# Nanobody recognition of a cupin protein from Nocardia puris

The target was a cupin domain-containing protein from Nocardia puris, possibly a single domain of it, and the binder was a nanobody.

Target sequence: MAAPRRGSAHVCAWRLTVAPGREPDAPHVLDRDEIFMVVAGRLDVCGRVLEAGESAVIPAGEPIAVGNPGDEPAVAHVVIAAGFEATMADGSTMSPPWAR

Starting nanobody: EVQLQASGGGFVQPGGSLRLSCAASGYIDDLITVGWFRQAPGKEREFVSAIFWMDSDYTYYADSVKGRFTISRDNSKNTVYLQMNSLRAEDTATYYCAPGSWLNGYSNVKGYKYWGQGTQVTVSS

Computed backbone of the complex, before any changes:
Amino acid sequence: MAAPRRGSAHVCAWRLTVAPGREPDAPHVLDRDEIFMVVAGRLDVCGRVLEAGESAVIPAGEPIAVGNPGDEPAVAHVVIAAGFEATMADGSTMSPPWAR
Amino acid sequence: EVQLQASGGGFVQPGGSLRLSCAASGYIDDLITVGWFRQAPGKEREFVSAIFWMDSDYTYYADSVKGRFTISRDNSKNTVYLQMNSLRAEDTATYYCAPGSWLNGYSNVKGYKYWGQGTQVTVSS
Repeated sequence: MAAPRRGSAHVCAWRLTVAPGREPDAPHVLDRDEIFMVVAGRLDVCGRVLEAGESAVIPAGEPIAVGNPGDEPAVAHVVIAAGFEATMADGSTMSPPWAR
Repeated sequence: EVQLQASGGGFVQPGGSLRLSCAASGYIDDLITVGWFRQAPGKEREFVSAIFWMDSDYTYYADSVKGRFTISRDNSKNTVYLQMNSLRAEDTATYYCAPGSWLNGYSNVKGYKYWGQGTQVTVSS
């Protein structure tokens, strides 16, 4: 993991593992571009299914929902600028701890 | 779908300690927040503590339990624990653990689904 509290002042990065068959939650919106780089399995990002070796950028302001239509765990590396905030489907906002 | 089972409740005197367990029977991924909530008779379910995993643990506590309760996990046993110390009469409740998502707010009861069996904690002289 990379984050400001772990020595990366400007960039957050982490490994995301998503269970087989996970249905996406209600979409959220980030105020920064988010990059998904799939390492294993199949990851559904906003209705686009990415295979291992594929990547996607979700621009700031665009809805995001993540799922896994496959039978195996999906693994991706995720990168986003530090200090980001998420806006939930109900309009509330949240800044995760790894954003700082 | 992950299934969570709460256990470890019991009868304890004020000032005592208990450790609750939340055992998972399915795959826990990095989108899951495991939340502990409690409900006393005639009251609404209230947030107690939550743990969220990425490359490291992120833990959260209700103000009423901070400093007394500790949430942790043991991946080898696929289990989340709630260590409850310095228990008080007002901690008496049925305790539930449930899977949720940090994206829905870690303390928001509506962000958690598949409420399983609770475990009774009774703090009395």

Residues are numbered sequentially along each chain, without an antibody numbering scheme. All structures and binding effects described here were predicted by computer, and none was measured in a laboratory.

The starting nanobody used all three complementarity-determining regions (CDRs). CDR1 lay along the target's Leu16–Val18 strand and the following loop, pairing backbones with Thr17 and forming a salt bridge with Arg22. CDR2 met the target's N-terminus, Trp14, Pro97 and Trp98. CDR3 reached target Asp25, His28, Met94, Pro96 and Trp98. Each mutant was built from the running best and compared with it.

## 1. p.Asp29Tyr, p.Phe52Leu and p.Leu103Gly

Binder Asp29 formed the salt bridge with target Arg22 and hydrogen-bonded to the Ala19 backbone. Binder Phe52 lay against target Trp98, and binder Leu103 against target His28. Predicted binding was greatly reduced, and the mutant was discarded. No reliable binding mode emerged. A charge, an aromatic ring and a hydrophobic side chain had gone together, so no one loss could be blamed.

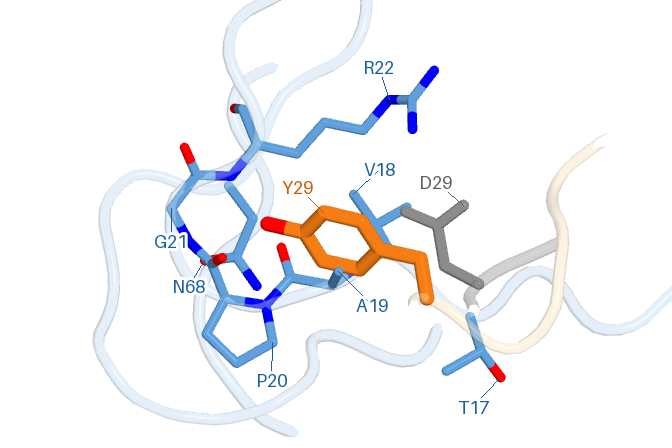
The p.Asp29Tyr mutation near target Ala19 and Arg22, overlaid on the earlier pose, with the old side chain gray, the new one orange and target residues blue. Here and below, any dashes link polar atoms that lie close in one sampled model; the text follows the consensus of the predictions, so the two can differ.

## 2. p.Tyr58Phe

In CDR2, Tyr58 touched target Met1, Pro97 and Trp98. Without its hydroxyl, predicted binding was essentially unchanged, and the starting design remained the running best. Phenylalanine gave up target Met1 but kept Pro97 and Trp98, suggesting that the ring did most of the work.

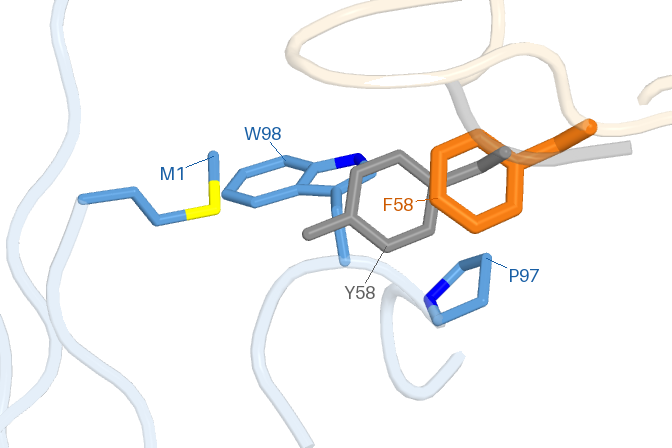
The p.Tyr58Phe mutation beside target Met1, Pro97 and Trp98.

## 3. p.Leu103Trp

Leu103 of CDR3 rested on target His28. The tryptophan mutant was predicted to bind better and became the running best. Its indole retained target His28 and also reached Leu30, Ala86, Met88 and Trp98, probably filling a largely hydrophobic hollow that leucine had left partly empty.

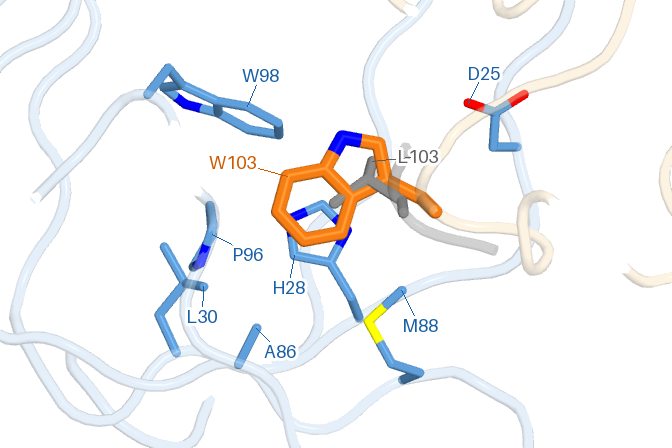
The p.Leu103Trp mutation among target His28, Leu30, Ala86, Met88 and Trp98.

## 4. p.Tyr27Asp

Tyr27 of CDR1 covered target Thr17, Ala19, Pro20 and Pro73. Aspartate brought a large predicted loss and was not kept. The complex could not be modelled with confidence. A short, charged side chain was presumably a poor substitute for a broad ring on this mostly nonpolar surface.

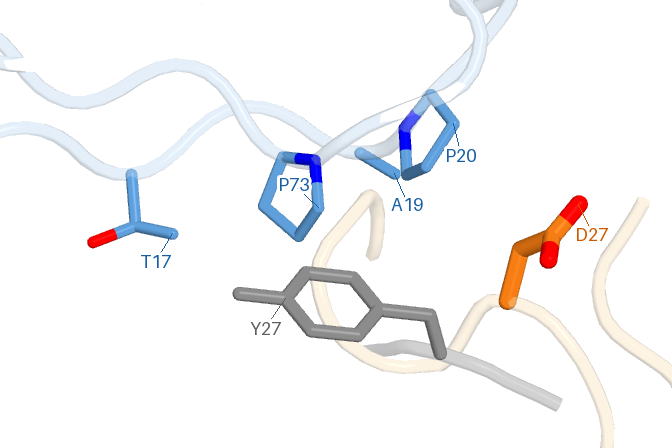
The p.Tyr27Asp mutation, overlaid on the earlier pose, near target Thr17, Ala19, Pro20 and Pro73.

## 5. p.Leu31Val, p.Met54Leu and p.Asp55Gly

Binder Leu31 nestled against target Leu16, Val18 and Arg22, while binder Met54 touched target Trp14 and Trp98. Binder Asp55 met target Met1 and formed a salt bridge with Arg6. Predicted affinity decreased sharply, so the running best stood. With no dependable pose, the cause stayed open: shorter hydrophobic side chains and the missing charge could each have contributed.

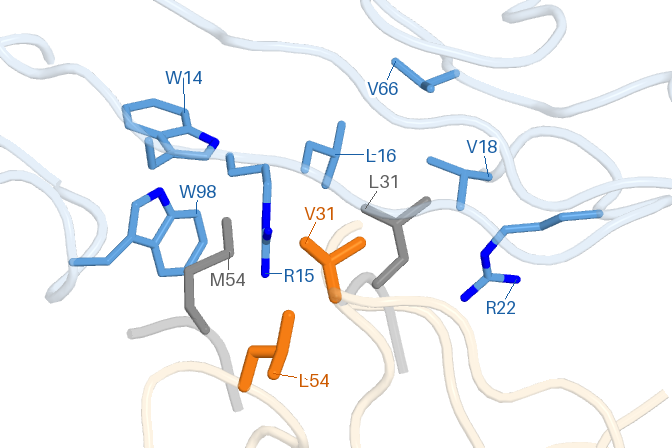
The p.Leu31Val and p.Met54Leu mutations, overlaid on the earlier pose, near target Trp14, Leu16, Val18 and Trp98.

## 6. p.Trp102Phe

Trp102 of CDR3 spread across target Met88, Met94, Pro96, Pro97 and Trp98. The smaller ring was predicted to boost binding and was carried forward. Phenylalanine left the prolines but held the other contacts. Binder Trp103 gained a backbone hydrogen bond with target Ala89, and binder Leu31 reached target Val66. Less bulk may have let the nanobody settle more closely.

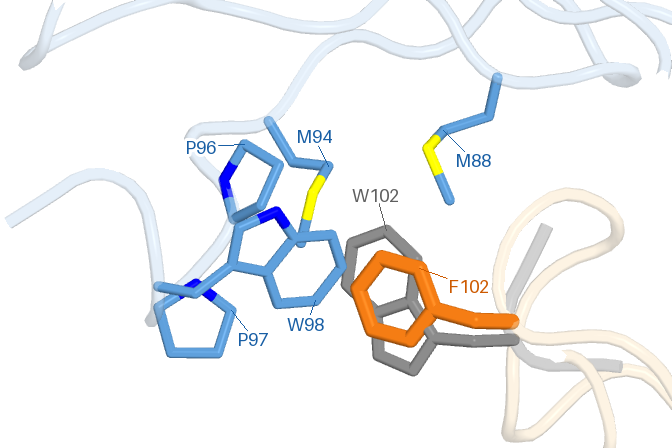
The p.Trp102Phe mutation beside target Met88, Met94, Pro96, Pro97 and Trp98.

## 7. p.Tyr58Val

Binder Tyr58 now hydrogen-bonded to target Arg5 as well as lying on Pro97 and Trp98. With valine, predicted binding was reduced, and tyrosine stayed. Valine only grazed target Pro97. Binder Tyr27 also lost target Pro20 and Pro73, although binder Asn108 gained a hydrogen bond to target Asp90. Since phenylalanine had been tolerated earlier, the missing ring was the likelier cause.

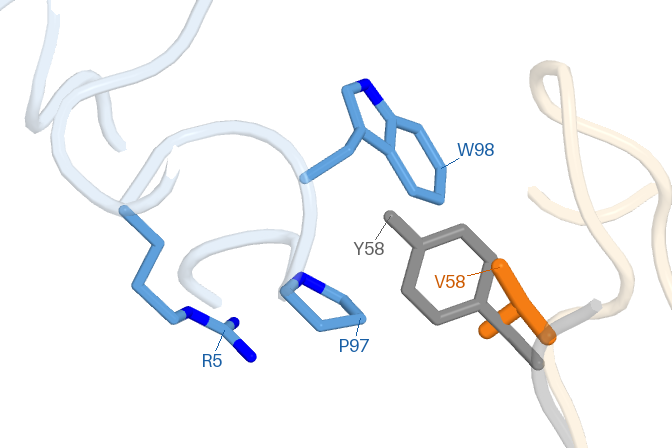
The p.Tyr58Val mutation near target Arg5, Pro97 and Trp98.

## 8. p.Ile32Thr, p.Ser101Ala and p.Asn104Ser

Binder Ile32 only brushed target Arg22, and binder Asn104 was similarly loose against target Ala26 and Ala89. Binder Ser101 hydrogen-bonded to target Asp25. Together the mutations produced a large predicted gain and became part of the running best.

Binder Thr32 hydrogen-bonded to target Arg22, while binder Ala101 stayed against target Asp25 without a hydrogen bond. Binder Ser104 made a backbone hydrogen bond with target Asp90, which binder Asn108 also touched. CDR1 gave up some packing on target Pro20, Arg22 and Pro73. Turning marginal contacts into hydrogen bonds plausibly helped, but no mutation was tested alone.

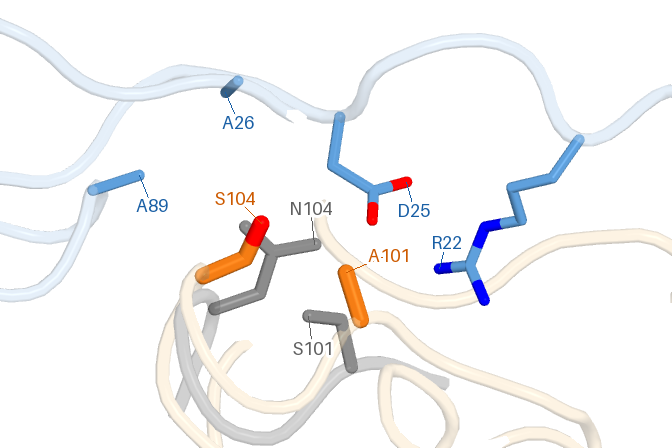
The p.Asn104Ser and p.Ser101Ala mutations near target Arg22, Asp25, Ala26 and Ala89.

## 9. p.Ser104Leu

The backbone of binder Ser104 was bonded to that of target Asp90. The leucine mutant was predicted to bind worse and was dropped. Leucine merely skimmed target Ala26, Met88 and Ala89, and the backbone bond vanished. Binder Phe102 lost target Met88, and binder Asn108 lost target Asp90. As with the earlier asparagine, a larger side chain seemed to hold CDR3 away from this loop.

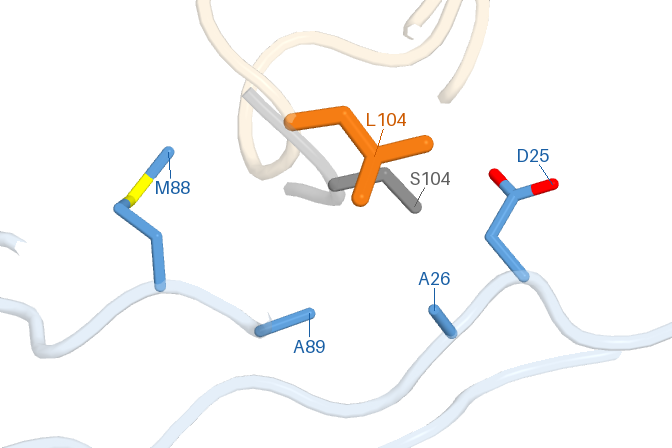
The p.Ser104Leu mutation near target Ala26, Met88 and Ala89.

## 10. p.Phe52Tyr, p.Asp55Leu and p.Asn108Tyr

Binder Phe52 touched target Trp98, binder Asp55 formed salt bridges with target Arg5 and Arg6, and binder Asn108 rested on target Asp90. The combination was predicted to diminish binding severely and went no further. It yielded no trustworthy pose. Removing an acid from beside the arginines was a plausible cause, though either new tyrosine might have crowded the interface.

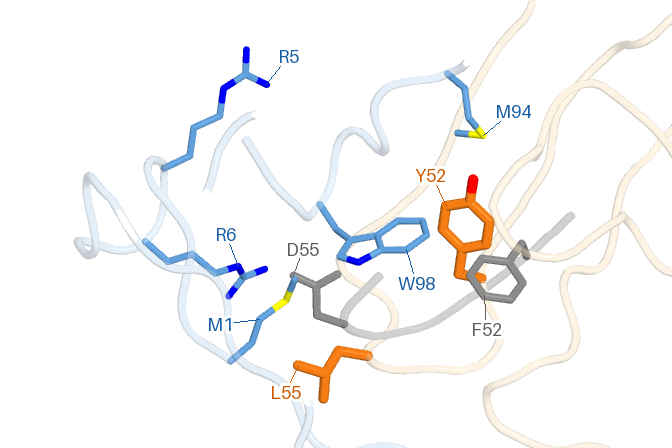
The p.Asp55Leu and p.Phe52Tyr mutations near target Arg5, Arg6 and Trp98.

## 11. p.Phe52Leu, p.Trp103Leu and p.Gly105Phe

Binder Phe52 lay on target Trp98. Binder Trp103 touched target His28, Ala86, Met88, Pro96 and Trp98 and bonded to the Ala89 backbone, while binder Gly105 hardly met target Met88 and Asp90. Predicted affinity decreased greatly, and the running best was retained.

Both leucines still touched target Trp98, but binder Leu103 lost target Ala86, Ala89 and Pro96. Binder Phe105 reached target Met94, while binder Phe102 lost both methionines and binder Ser104 its backbone bond. Reversing the gain of mutant 3 probably explained part of the loss, and the new ring may have displaced its neighbors.

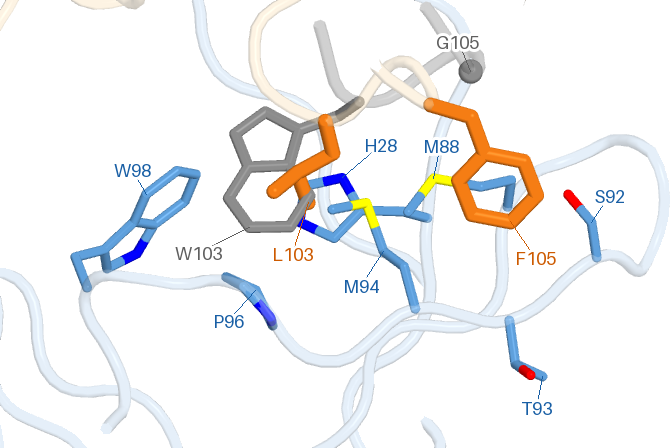
The p.Trp103Leu and p.Gly105Phe mutations near target His28, Met88, Met94 and Trp98.

## 12. p.Asp30Ala

Asp30 of CDR1 lay against target Thr17, pairing backbones with it and making a further hydrogen bond to its backbone. Alanine caused a large predicted loss and was set aside. Only the backbone pairing survived, which suggested that the aspartate side chain helped fasten CDR1 to the strand.

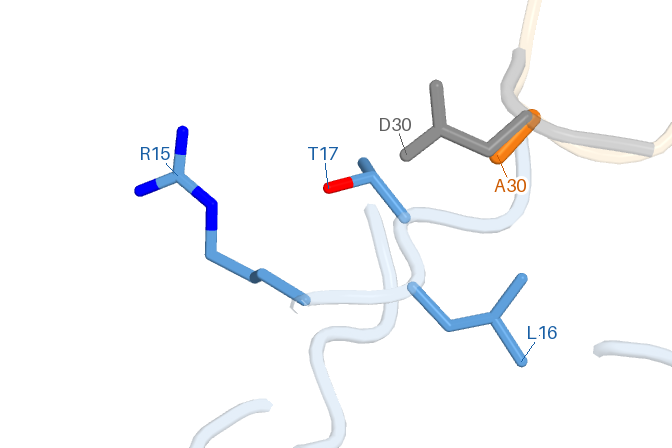
The p.Asp30Ala mutation beside target Arg15, Leu16 and Thr17.

## 13. p.Phe52Gln

Phe52 of CDR2 leaned on target Trp98. Glutamine was predicted to diminish binding, so phenylalanine remained. The contact with target Trp98 persisted, though a polar amide probably suited the indole less well. Elsewhere, despite some added packing, binder Asp55 lost its salt bridge with target Arg6 and binder Ser104 its bond with target Asp90.

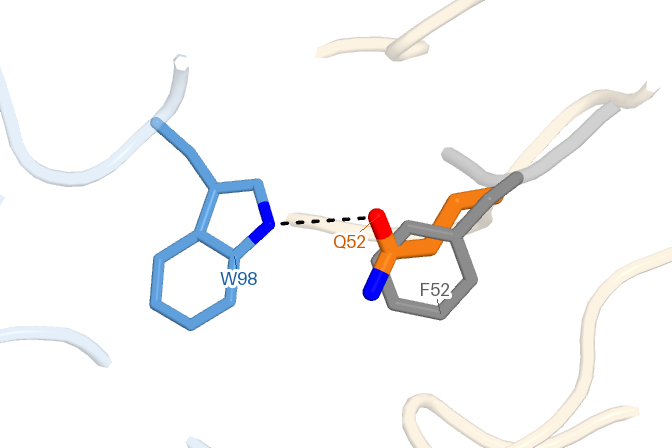
The p.Phe52Gln mutation beside target Trp98.

## 14. p.Phe102Tyr

Binder Phe102 sat against target Met88, Met94 and Trp98. Adding a hydroxyl left predicted binding about the same, and the running best did not change. Tyrosine kept target Met94 and Trp98 but not Met88. Either single ring appeared to suit a site where tryptophan had done less well.

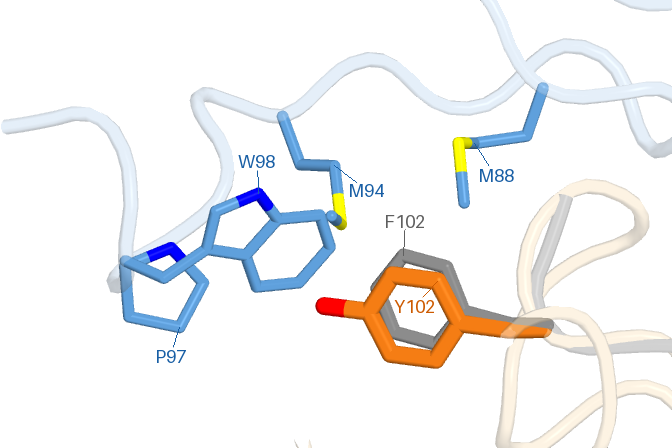
The p.Phe102Tyr mutation near target Met88, Met94 and Trp98.

## 15. p.Leu31Thr, p.Tyr58Trp and p.Ser104Pro

Binder Leu31 touched target Leu16, Val18, Arg22 and Val66. Binder Tyr58 engaged target Arg5, Pro97 and Trp98, and binder Ser104 bonded to the target's Asp90 backbone. This mutant was predicted to bind far worse and was not adopted. Its placement was uncertain. Threonine offered less hydrophobic surface, tryptophan added bulk and proline restricted the backbone, but their effects could not be separated.

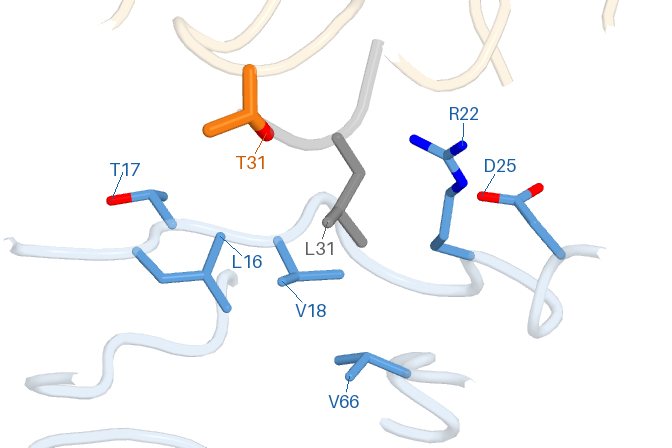
The p.Leu31Thr mutation, overlaid on the earlier pose, near target Leu16, Val18, Arg22 and Val66.

## 16. p.Leu31Asp

Binder Leu31 occupied the patch formed by target Leu16, Val18, Arg22 and Val66. With aspartate, predicted binding was drastically reduced, and leucine was kept. No convincing pose was found. Burying a carboxylate among hydrophobic residues probably cost more than the nearby arginine could repay.

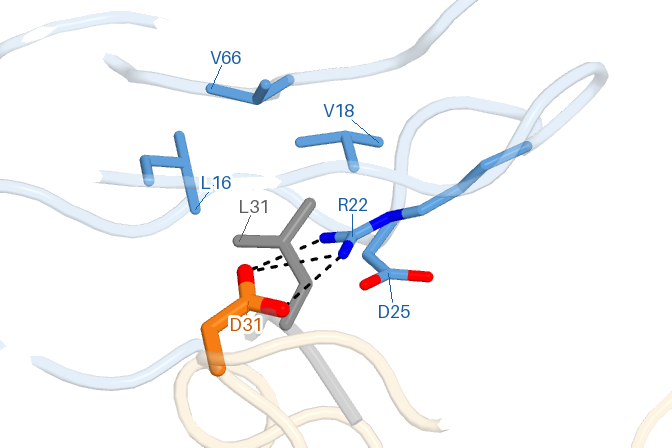
The p.Leu31Asp mutation, overlaid on the earlier pose, near target Leu16, Val18, Arg22 and Val66.

## The final design

The overall best was mutant 8, carrying p.Ile32Thr, p.Ser101Ala, p.Trp102Phe, p.Leu103Trp and p.Asn104Ser. It was predicted to bind far better than the starting nanobody, and its interface was modelled with confidence.

Final nanobody: EVQLQASGGGFVQPGGSLRLSCAASGYIDDLTTVGWFRQAPGKEREFVSAIFWMDSDYTYYADSVKGRFTISRDNSKNTVYLQMNSLRAEDTATYYCAPGAFWSGYSNVKGYKYWGQGTQVTVSS

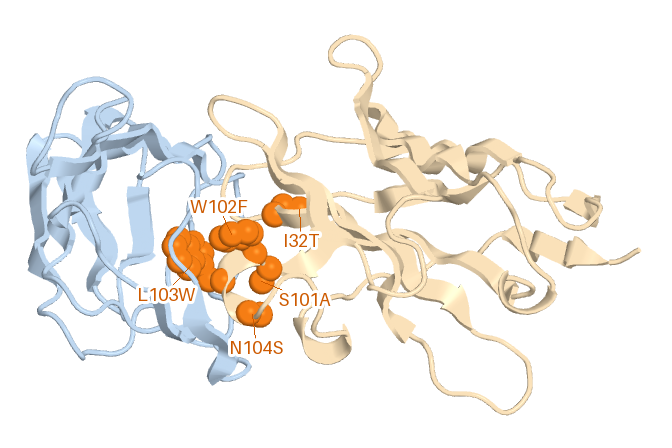
The whole final complex, with the target pale blue, the binder pale orange and side chains that differ from the start as orange spheres.

## What the predictions favored

In CDR1, the predictions favored Tyr27 over target Thr17 and Ala19, Asp30 against the target strand, and hydrophobic Leu31 on target Leu16, Val18 and Val66. Aspartate at binder position 27 or 31 and alanine at 30 each brought large predicted losses. Binder Asp29 and Thr32 supplied polar partners for target Arg22, though neither was tested alone.

In CDR2, they favored Phe52 and a tyrosine or phenylalanine at 58 around target Trp98, and disfavored glutamine at 52 and valine at 58. Binder Asp55 complemented target Arg5 and Arg6, but was only ever replaced alongside other mutations.

In CDR3, they favored a single aromatic ring at 102 against target Met94 and Trp98, and tryptophan at 103 between target His28, Met88 and Trp98. Small residues at 101 and 104 belonged to the best combination, with leucine at 104 one to avoid. Bulk appeared useful where it filled a hollow, and unhelpful where it kept the binder's backbone from target Ala89 and Asp90.